Researcher: The target is a bacterial stress-response A/B barrel domain-containing protein, with this sequence: MKHNIIVKWKDRETNKRIEQIKAIFNETLSIPGIHEVTYTFNCIDRPNRYDLMITIDMDEEALAAYDASDPHHEWKETFGDLIEKKAIFDYQ

The starting nanobody, numbered sequentially along its chain, is: QVQLVESGGGMVQPGGSLRLSCAASGFDFEYYDMSWVRRAPGKGPEWVSTIRWEDGTPSYAESVEGRFTISRDNAKNTLYLQMNSLKPEDTALYYCAKTHEYRGELRYRYWGQGTQVTVSS

Predicted complex (target, then binder):
């Protein structure tokens, strides 16, 4: 399963903190059933776009462990107040 | 997998000095704030010092400011606390902690086993 976290920042300069975001999500790789994390930036500067998509390749059974995990809480606490809009999109 | 191992504690007389170390592994050390927290006998945890990851800016509890110096070496994944002019009230078990900030409060997720500092005549 691909768990996609799609965010639009209140301030686009937040994209410069990508290395800190990667450090947080790298901790999720220790969770059984999480296989890979990838980061995709929006490439078209027009309205109705998001800024960053974080893709977690995981077993569906790992979602509950991810939700309860320290890196998930760190993500929400460190960056949550910087997000203008967020969408979750899960696919097989 | 996050591991924090404190060392460098011991017994010293008042006015003495010690240097604590914390070896970190299992996370990207250079992208995290790091803190020292202490627990004195019969007391709860007390924040001592934090060092910011981005620019290395230190902060200190009022009780230790001017006597203690926090530092980090990202190449060695190591946090330090230089403690000078030690007082009996500095006697405690000292822990290092992986730290982040949430709404003006420090959050600690991982701790080492601690290193004992004892200051007595």
């Amino acid at each position: 399963m691909k768990h996609n976290i799609i965010v639009k920042w209140k301030d686009r300069e937040t994209n410069k903190r990508i290395e800190q975001i990667k450090a947080i999500f790298n901790e999720t790789l220790s969770i059984p059933g999480i296989h890979e994390v990838t980061y995709t930036f929006n490439c078209i500067d027009r309205p109705n776009r998001y800024d960053l998509m974080i893709t977690i390749d995981m077993d569906e059974e790992a979602l509950a462990a991810y939700d309860a995990s320290d890196p998930h809480h760190e993500w929400k606490e460190t960056f949550g107040d910087l997000i203008e809009k967020k969408a979750i999109f899960d696919y097989q | 997998q996050v591991q924090l191992v404190e060392s460098g504690g011991g017994m010293v007389q008042p006015g003495g000095s010690l240097r604590l170390s914390c070896a970190a592994s299992g996370f990207d050390f250079e992208y995290y704030d790091m803190s020292w927290v202490r627990r004195a006998p019969g007391k709860g945890p007390e924040w001592v010092s934090t060092i910011r990851w981005e620019d290395g800016t230190p902060s200190y509890a009022e009780s230790v400011e001017g006597r203690f110096t926090i530092s980090r070496d990202n190449a060695k994944n190591t946090l330090y606390l230089q403690m000078n002019s030690l007082k009996p009230e500095d006697t405690a078990l000292y822990y290092c902690a992986k730290t982040h900030e949430y709404r003006g409060e420090l959050r600690y997720r991982y701790w080492g086993q601690g290193t004992q500092v004892t200051v007595s005549s």

Modeller: Every structure and effect here is computed, not measured, and rests on how a prediction model rates the interface.

Researcher: What does H100Y+R109D do in the binder's CDR3?

Modeller: It is predicted to weaken binding greatly. In the starting design, H100 rests against target E74 and hydrogen-bonds to E77, while binder R109 forms salt bridges with target D70 and E77. The variant cannot be placed reliably, so its contacts are unknown. Aspartate may be repelled by those acids, or tyrosine may fit poorly, but the pair doesn't separate these possibilities.

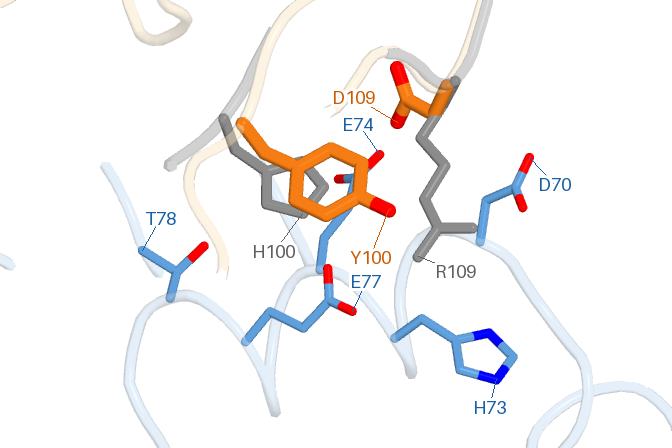
H100Y+R109D is laid onto the earlier pose, with old side chains gray, new ones orange, and target D70, H73, E74, E77 and T78 blue. In every panel, a dashed line is a polar contact in that particular model; some don't hold up in repeat predictions, and the text doesn't count them.

Researcher: How about K98N, at the base of CDR3?

Modeller: Predicted affinity falls steeply. Binder K98 pairs its positive charge with both target E27 and E74, linking two helical stretches. No dependable pose emerges with asparagine, which is neutral and probably too short to span those carboxylates.

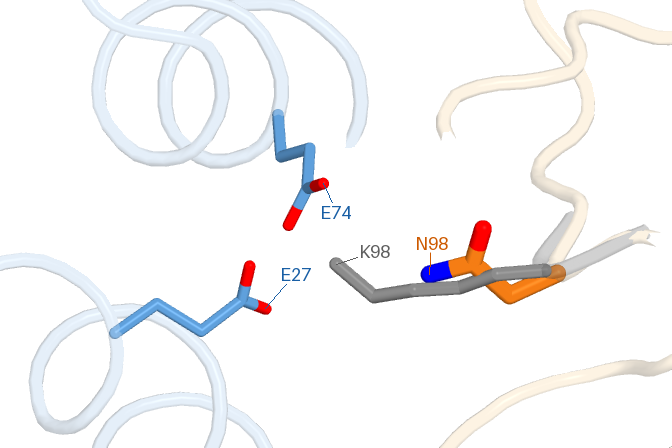
K98N is overlaid on the earlier pose beside target E27 and E74.

Researcher: And R103Y, further along that loop?

Modeller: Predicted binding is much weaker. Binder R103 makes a salt bridge with target D81. Tyrosine can donate a hydrogen bond but has no positive charge, so losing the ion pair is a plausible cause. Where the ring would settle is uncertain.

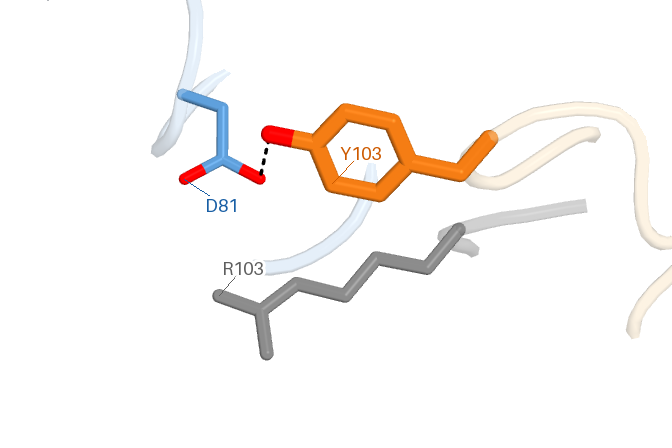
R103Y is shown with target D81.

Researcher: What happens with H100Y+R109H?

Modeller: This variant is expected to be a far weaker binder, and it has no trustworthy pose. Both CDR3 side chains facing target D70, E74 and E77 change again. Since histidine at 109 is mostly neutral, repulsion from an added acid cannot explain this result. The shared H100Y is a suspect, though neither variant isolates it.

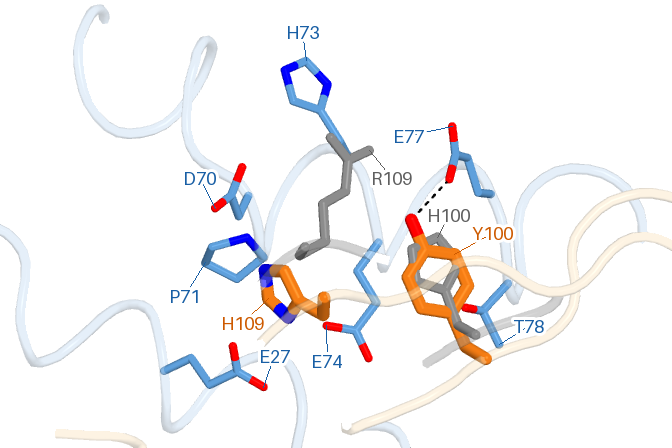
H100Y+R109H appears among target residues including D70, H73, E74 and E77.

Researcher: What about H100D by itself?

Modeller: Predicted affinity falls sharply, and the starting design remains the incumbent. The binder's histidine offers a ring to lie against target E74 and a hydrogen bond to E77. Aspartate's contacts are unresolved, but it would remove the ring and bring a negative charge between two glutamates. I infer that histidine's size and hydrogen bonding suit this spot.

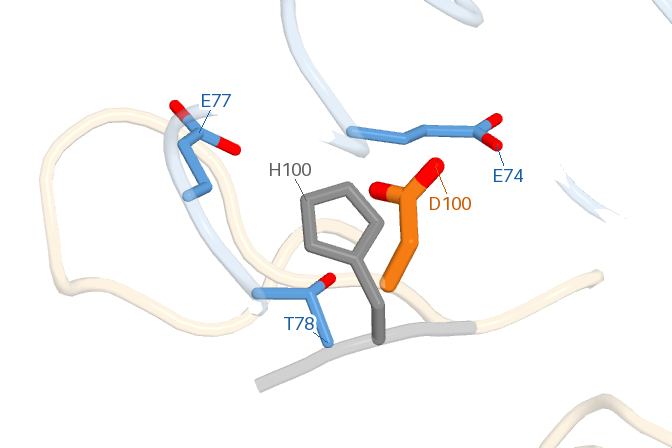
H100D is superimposed on the earlier pose near target E74, E77 and T78.

Researcher: And R109S by itself?

Modeller: It is predicted to strengthen binding, and this variant becomes the incumbent. Arginine's salt bridges to target D70 and E77 give way to a serine that touches target E74 and hydrogen-bonds to it. Binder Y110 also loses its hydrogen bond to target D70. A small polar residue may let the loop sit more comfortably. Exposed salt bridges can be worth less than they look, because forming them means shedding water and restraining a long side chain.

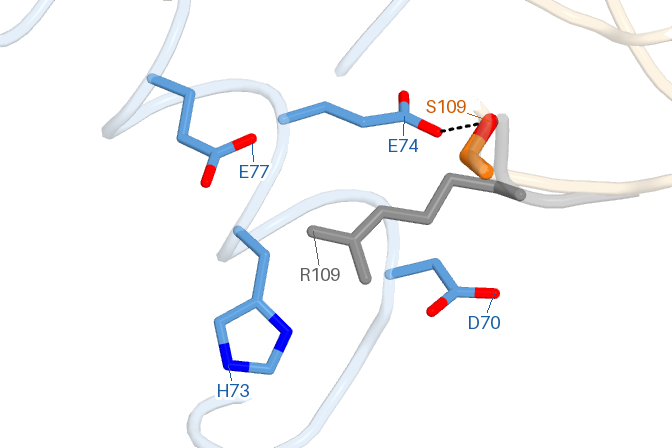
R109S is shown with target D70, H73, E74 and E77.

Researcher: With S109 carried forward, what does R103N do?

Modeller: Predicted binding is far weaker than the incumbent's. The replacement removes the CDR3 charge that pairs with target D81, and the binder's placement becomes uncertain. With both a large aromatic and a small amide faring badly here, arginine's charge and reach seem to matter more than hydrogen bonding alone.

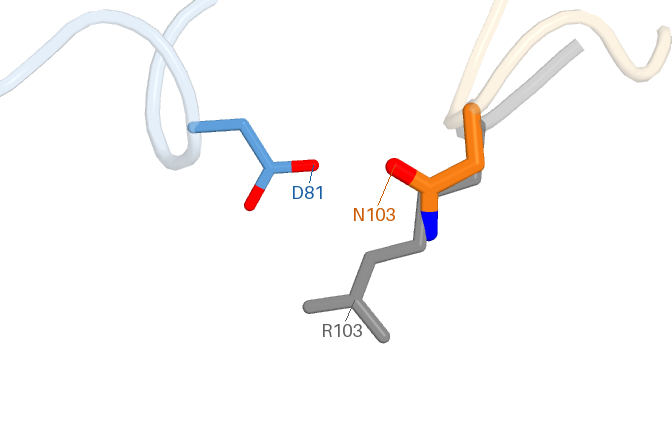
R103N is drawn beside target D81.

Researcher: How does D28Y+W53N fare, in CDR1 and CDR2?

Modeller: It is predicted to weaken binding markedly. Binder D28 lies against target A23 and hydrogen-bonds to N26, while binder W53 leans on target Q20. Tyrosine might crowd the first site, and asparagine offers much less surface at the second. With two replacements and no reliable pose, I can't divide the blame.

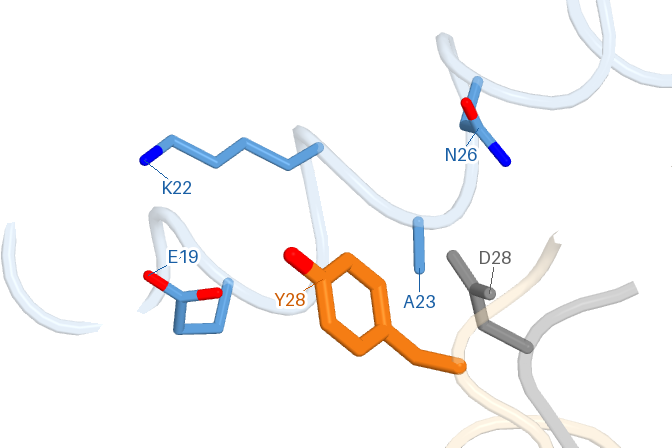
D28Y is shown near target E19, K22, A23 and N26.

Researcher: Back in CDR3, what about K98D?

Modeller: Predicted affinity falls a long way. The lysine that bridges target E27 and E74 becomes an acid that would probably repel both, although the new arrangement is undetermined. Neutral asparagine also fares badly here, so losing the long, positive side chain may be enough to explain both results.

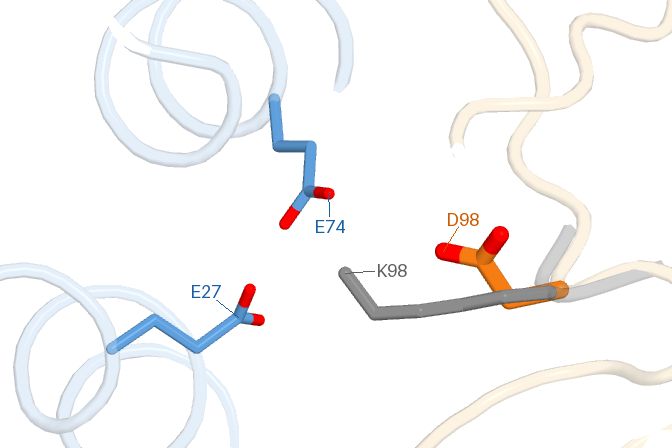
K98D is laid onto the earlier pose with target E27 and E74.

Researcher: What does W53L do in CDR2?

Modeller: The variant is expected to be a much weaker binder. Leucine keeps the position hydrophobic but lacks the broad, flat ring that tryptophan sets against target Q20. No clear pose shows what it does instead. The result suggests that size and shape count here, beyond being nonpolar.

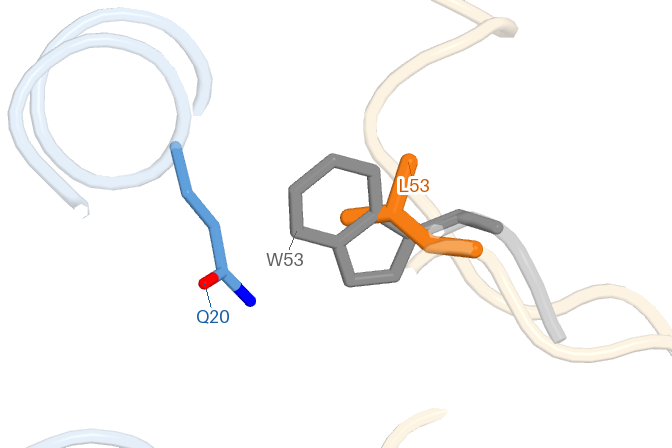
W53L is overlaid on the earlier pose next to target Q20.

Researcher: And Y31R+R103D, spanning CDR1 and CDR3?

Modeller: Predicted binding is far weaker, with no settled placement. Binder Y31 normally covers target E19, Q20 and A23, and arginine would trade that ring for a flexible, charged chain. Meanwhile, R103D puts an acid where the binder meets target D81. The single replacements at 103 suggest this could account for the loss, so the variant says little about arginine at 31.

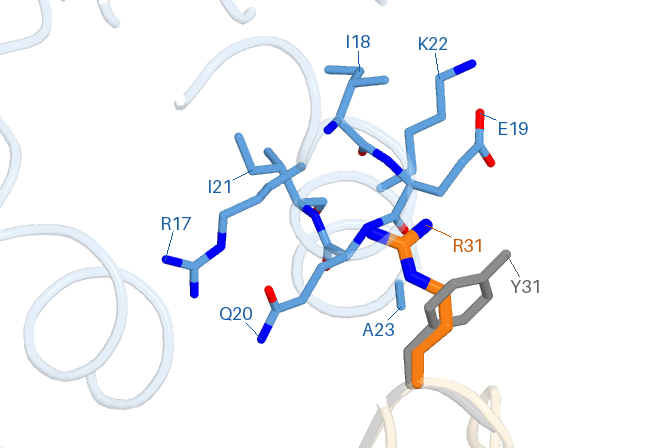
Y31R is superimposed on the earlier pose along target R17 to A23.

Researcher: What is the effect of Y102V in CDR3?

Modeller: It is predicted to weaken binding severely. Binder Y102 lies against target E77, and glutamate's methylene groups can offer a ring some packing surface despite the charged tip. Valine's position can't be established, but it may be too short to reach, or its branching may alter the loop.

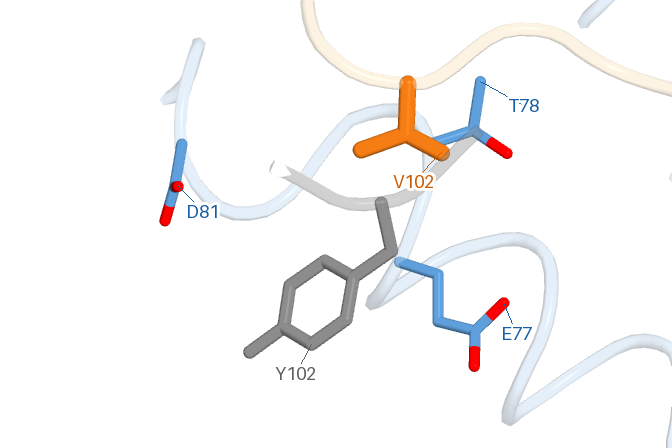
Y102V appears with target E77, T78 and D81.

Researcher: What about the combination Y102V+R103K?

Modeller: Predicted affinity again falls far below the incumbent's. Lysine keeps a charge that could in principle pair with target D81, but there is no credible pose to confirm it. Y102V, which removes the ring against target E77, already causes a large loss alone. Whether lysine can stand in for arginine therefore stays open.

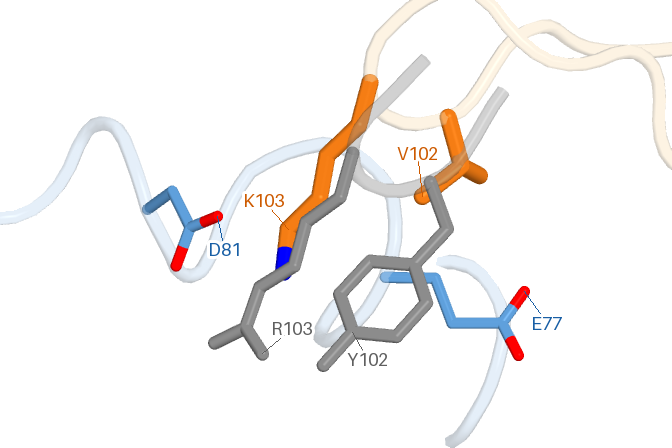
Y102V+R103K is shown beside target E77 and D81.

Researcher: How does Y102F+S109P compare?

Modeller: Predicted binding is much weaker, and the new contacts are unknown. Phenylalanine keeps the ring that meets target E77 but drops its hydroxyl. Proline removes the serine that hydrogen-bonds to target E74 and also constrains the backbone. A distorted CDR3 is plausible, but the missing tyrosine hydroxyl could matter too.

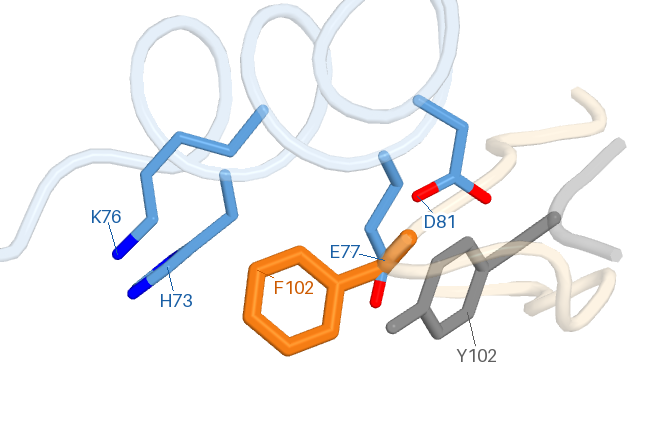
Y102F is laid onto the earlier pose near target H73, K76, E77 and D81.

Researcher: What does Y31H do in CDR1?

Modeller: Predicted affinity falls heavily, so the incumbent still carries only R109S. Histidine is smaller and more polar than tyrosine and may cover target E19, Q20 and A23 less well, particularly the alanine's methyl group. That is an inference from chemistry, since the variant's pose is unreliable.

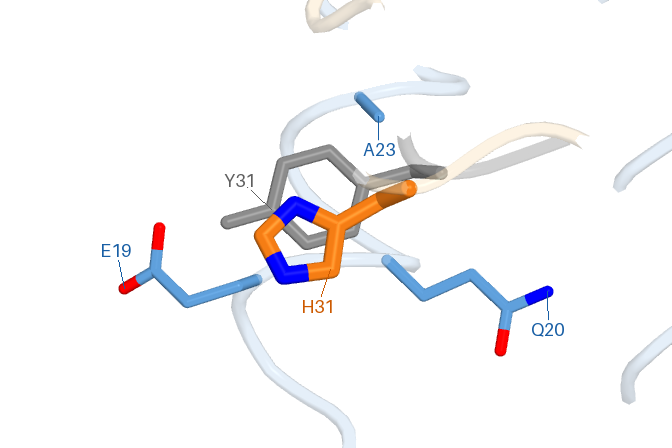
Y31H is drawn with target E19, Q20 and A23.

Researcher: And Y31F+Y32R, in the same loop?

Modeller: The pair is predicted to strengthen binding greatly, and it joins R109S in the new incumbent. Binder F31 still lies against target E19 and A23 but no longer touches Q20. At binder position 32, tyrosine's hydrogen bonds to target E27 and E74 become arginine's salt bridges. R32 also packs against target A23, I24 and E74 and hydrogen-bonds to the backbone of A23. Binder S109, meanwhile, loses its contacts with target E74.

A second positive charge on the glutamates that binder K98 already engages is an appealing explanation, as is the added packing. The replacements arrive together, though, so the credit belongs to the pair.

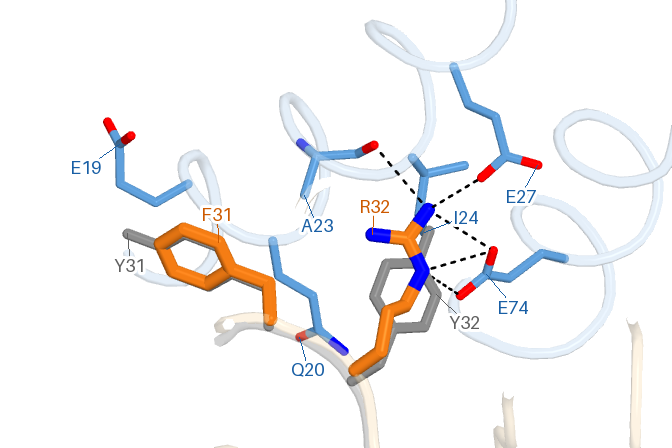
Y31F+Y32R is shown with target E19, Q20, A23, I24, E27 and E74.

Researcher: From that incumbent, what does R32Y+Y102F do?

Modeller: It is expected to give a far weaker binder, so neither replacement is kept. Restoring tyrosine in CDR1 removes the charge that pairs with target E27 and E74, while the CDR3 ring against target E77 loses its hydroxyl. The variant has no well-defined pose. The result fits an important role for binder R32, but Y102F never appears alone and may contribute.

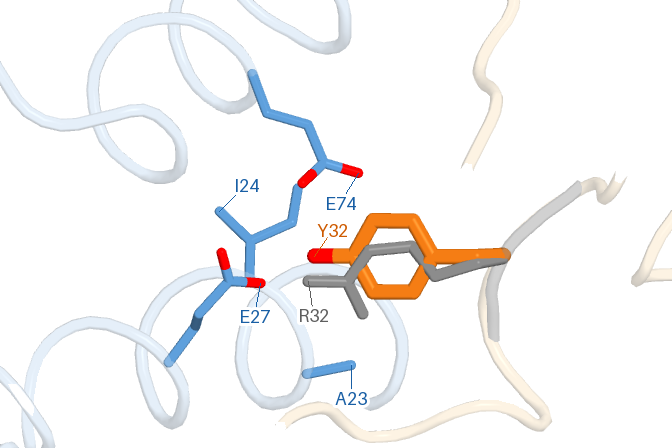
R32Y is overlaid on the earlier pose beside target A23, I24, E27 and E74.

Researcher: Which design is best overall?

Modeller: The one carrying Y31F+Y32R+R109S. Its predicted binding is far stronger than the starting design's, with moderate confidence in the modelled interface. Its sequence is: QVQLVESGGGMVQPGGSLRLSCAASGFDFEFRDMSWVRRAPGKGPEWVSTIRWEDGTPSYAESVEGRFTISRDNAKNTLYLQMNSLKPEDTALYYCAKTHEYRGELRYSYWGQGTQVTVSS

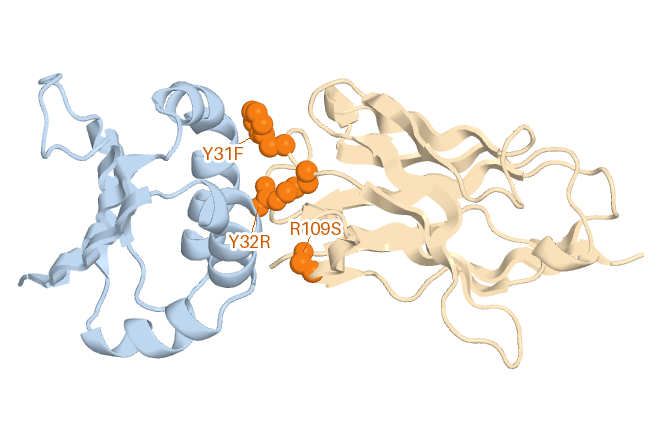
The whole final complex shows the target in pale blue and the binder in pale orange, with the Y31F+Y32R+R109S side chains as orange spheres.

Researcher: What does this target want from a binder?

Modeller: The predictions favor well-placed positive charges against its acidic helices: binder R32 and K98 both engaging target E27 and E74, and binder R103 reaching target D81. Around these they favor rings, with binder F31 on target E19 and A23, binder W53 on target Q20, binder H100 at target E74 and E77, and binder Y102 on target E77. F31 and R32 are supported as a pair. Binder D28 keeps a hydrogen bond to target N26, though its separate worth is unknown.

They argue against removing the charge at binder positions 98 or 103, putting acids opposite the target's carboxylates, or shrinking the rings at 31, 53 and 102. Positive charge isn't favored everywhere, however. At binder position 109, a small serine is predicted to bind better than an arginine that forms salt bridges.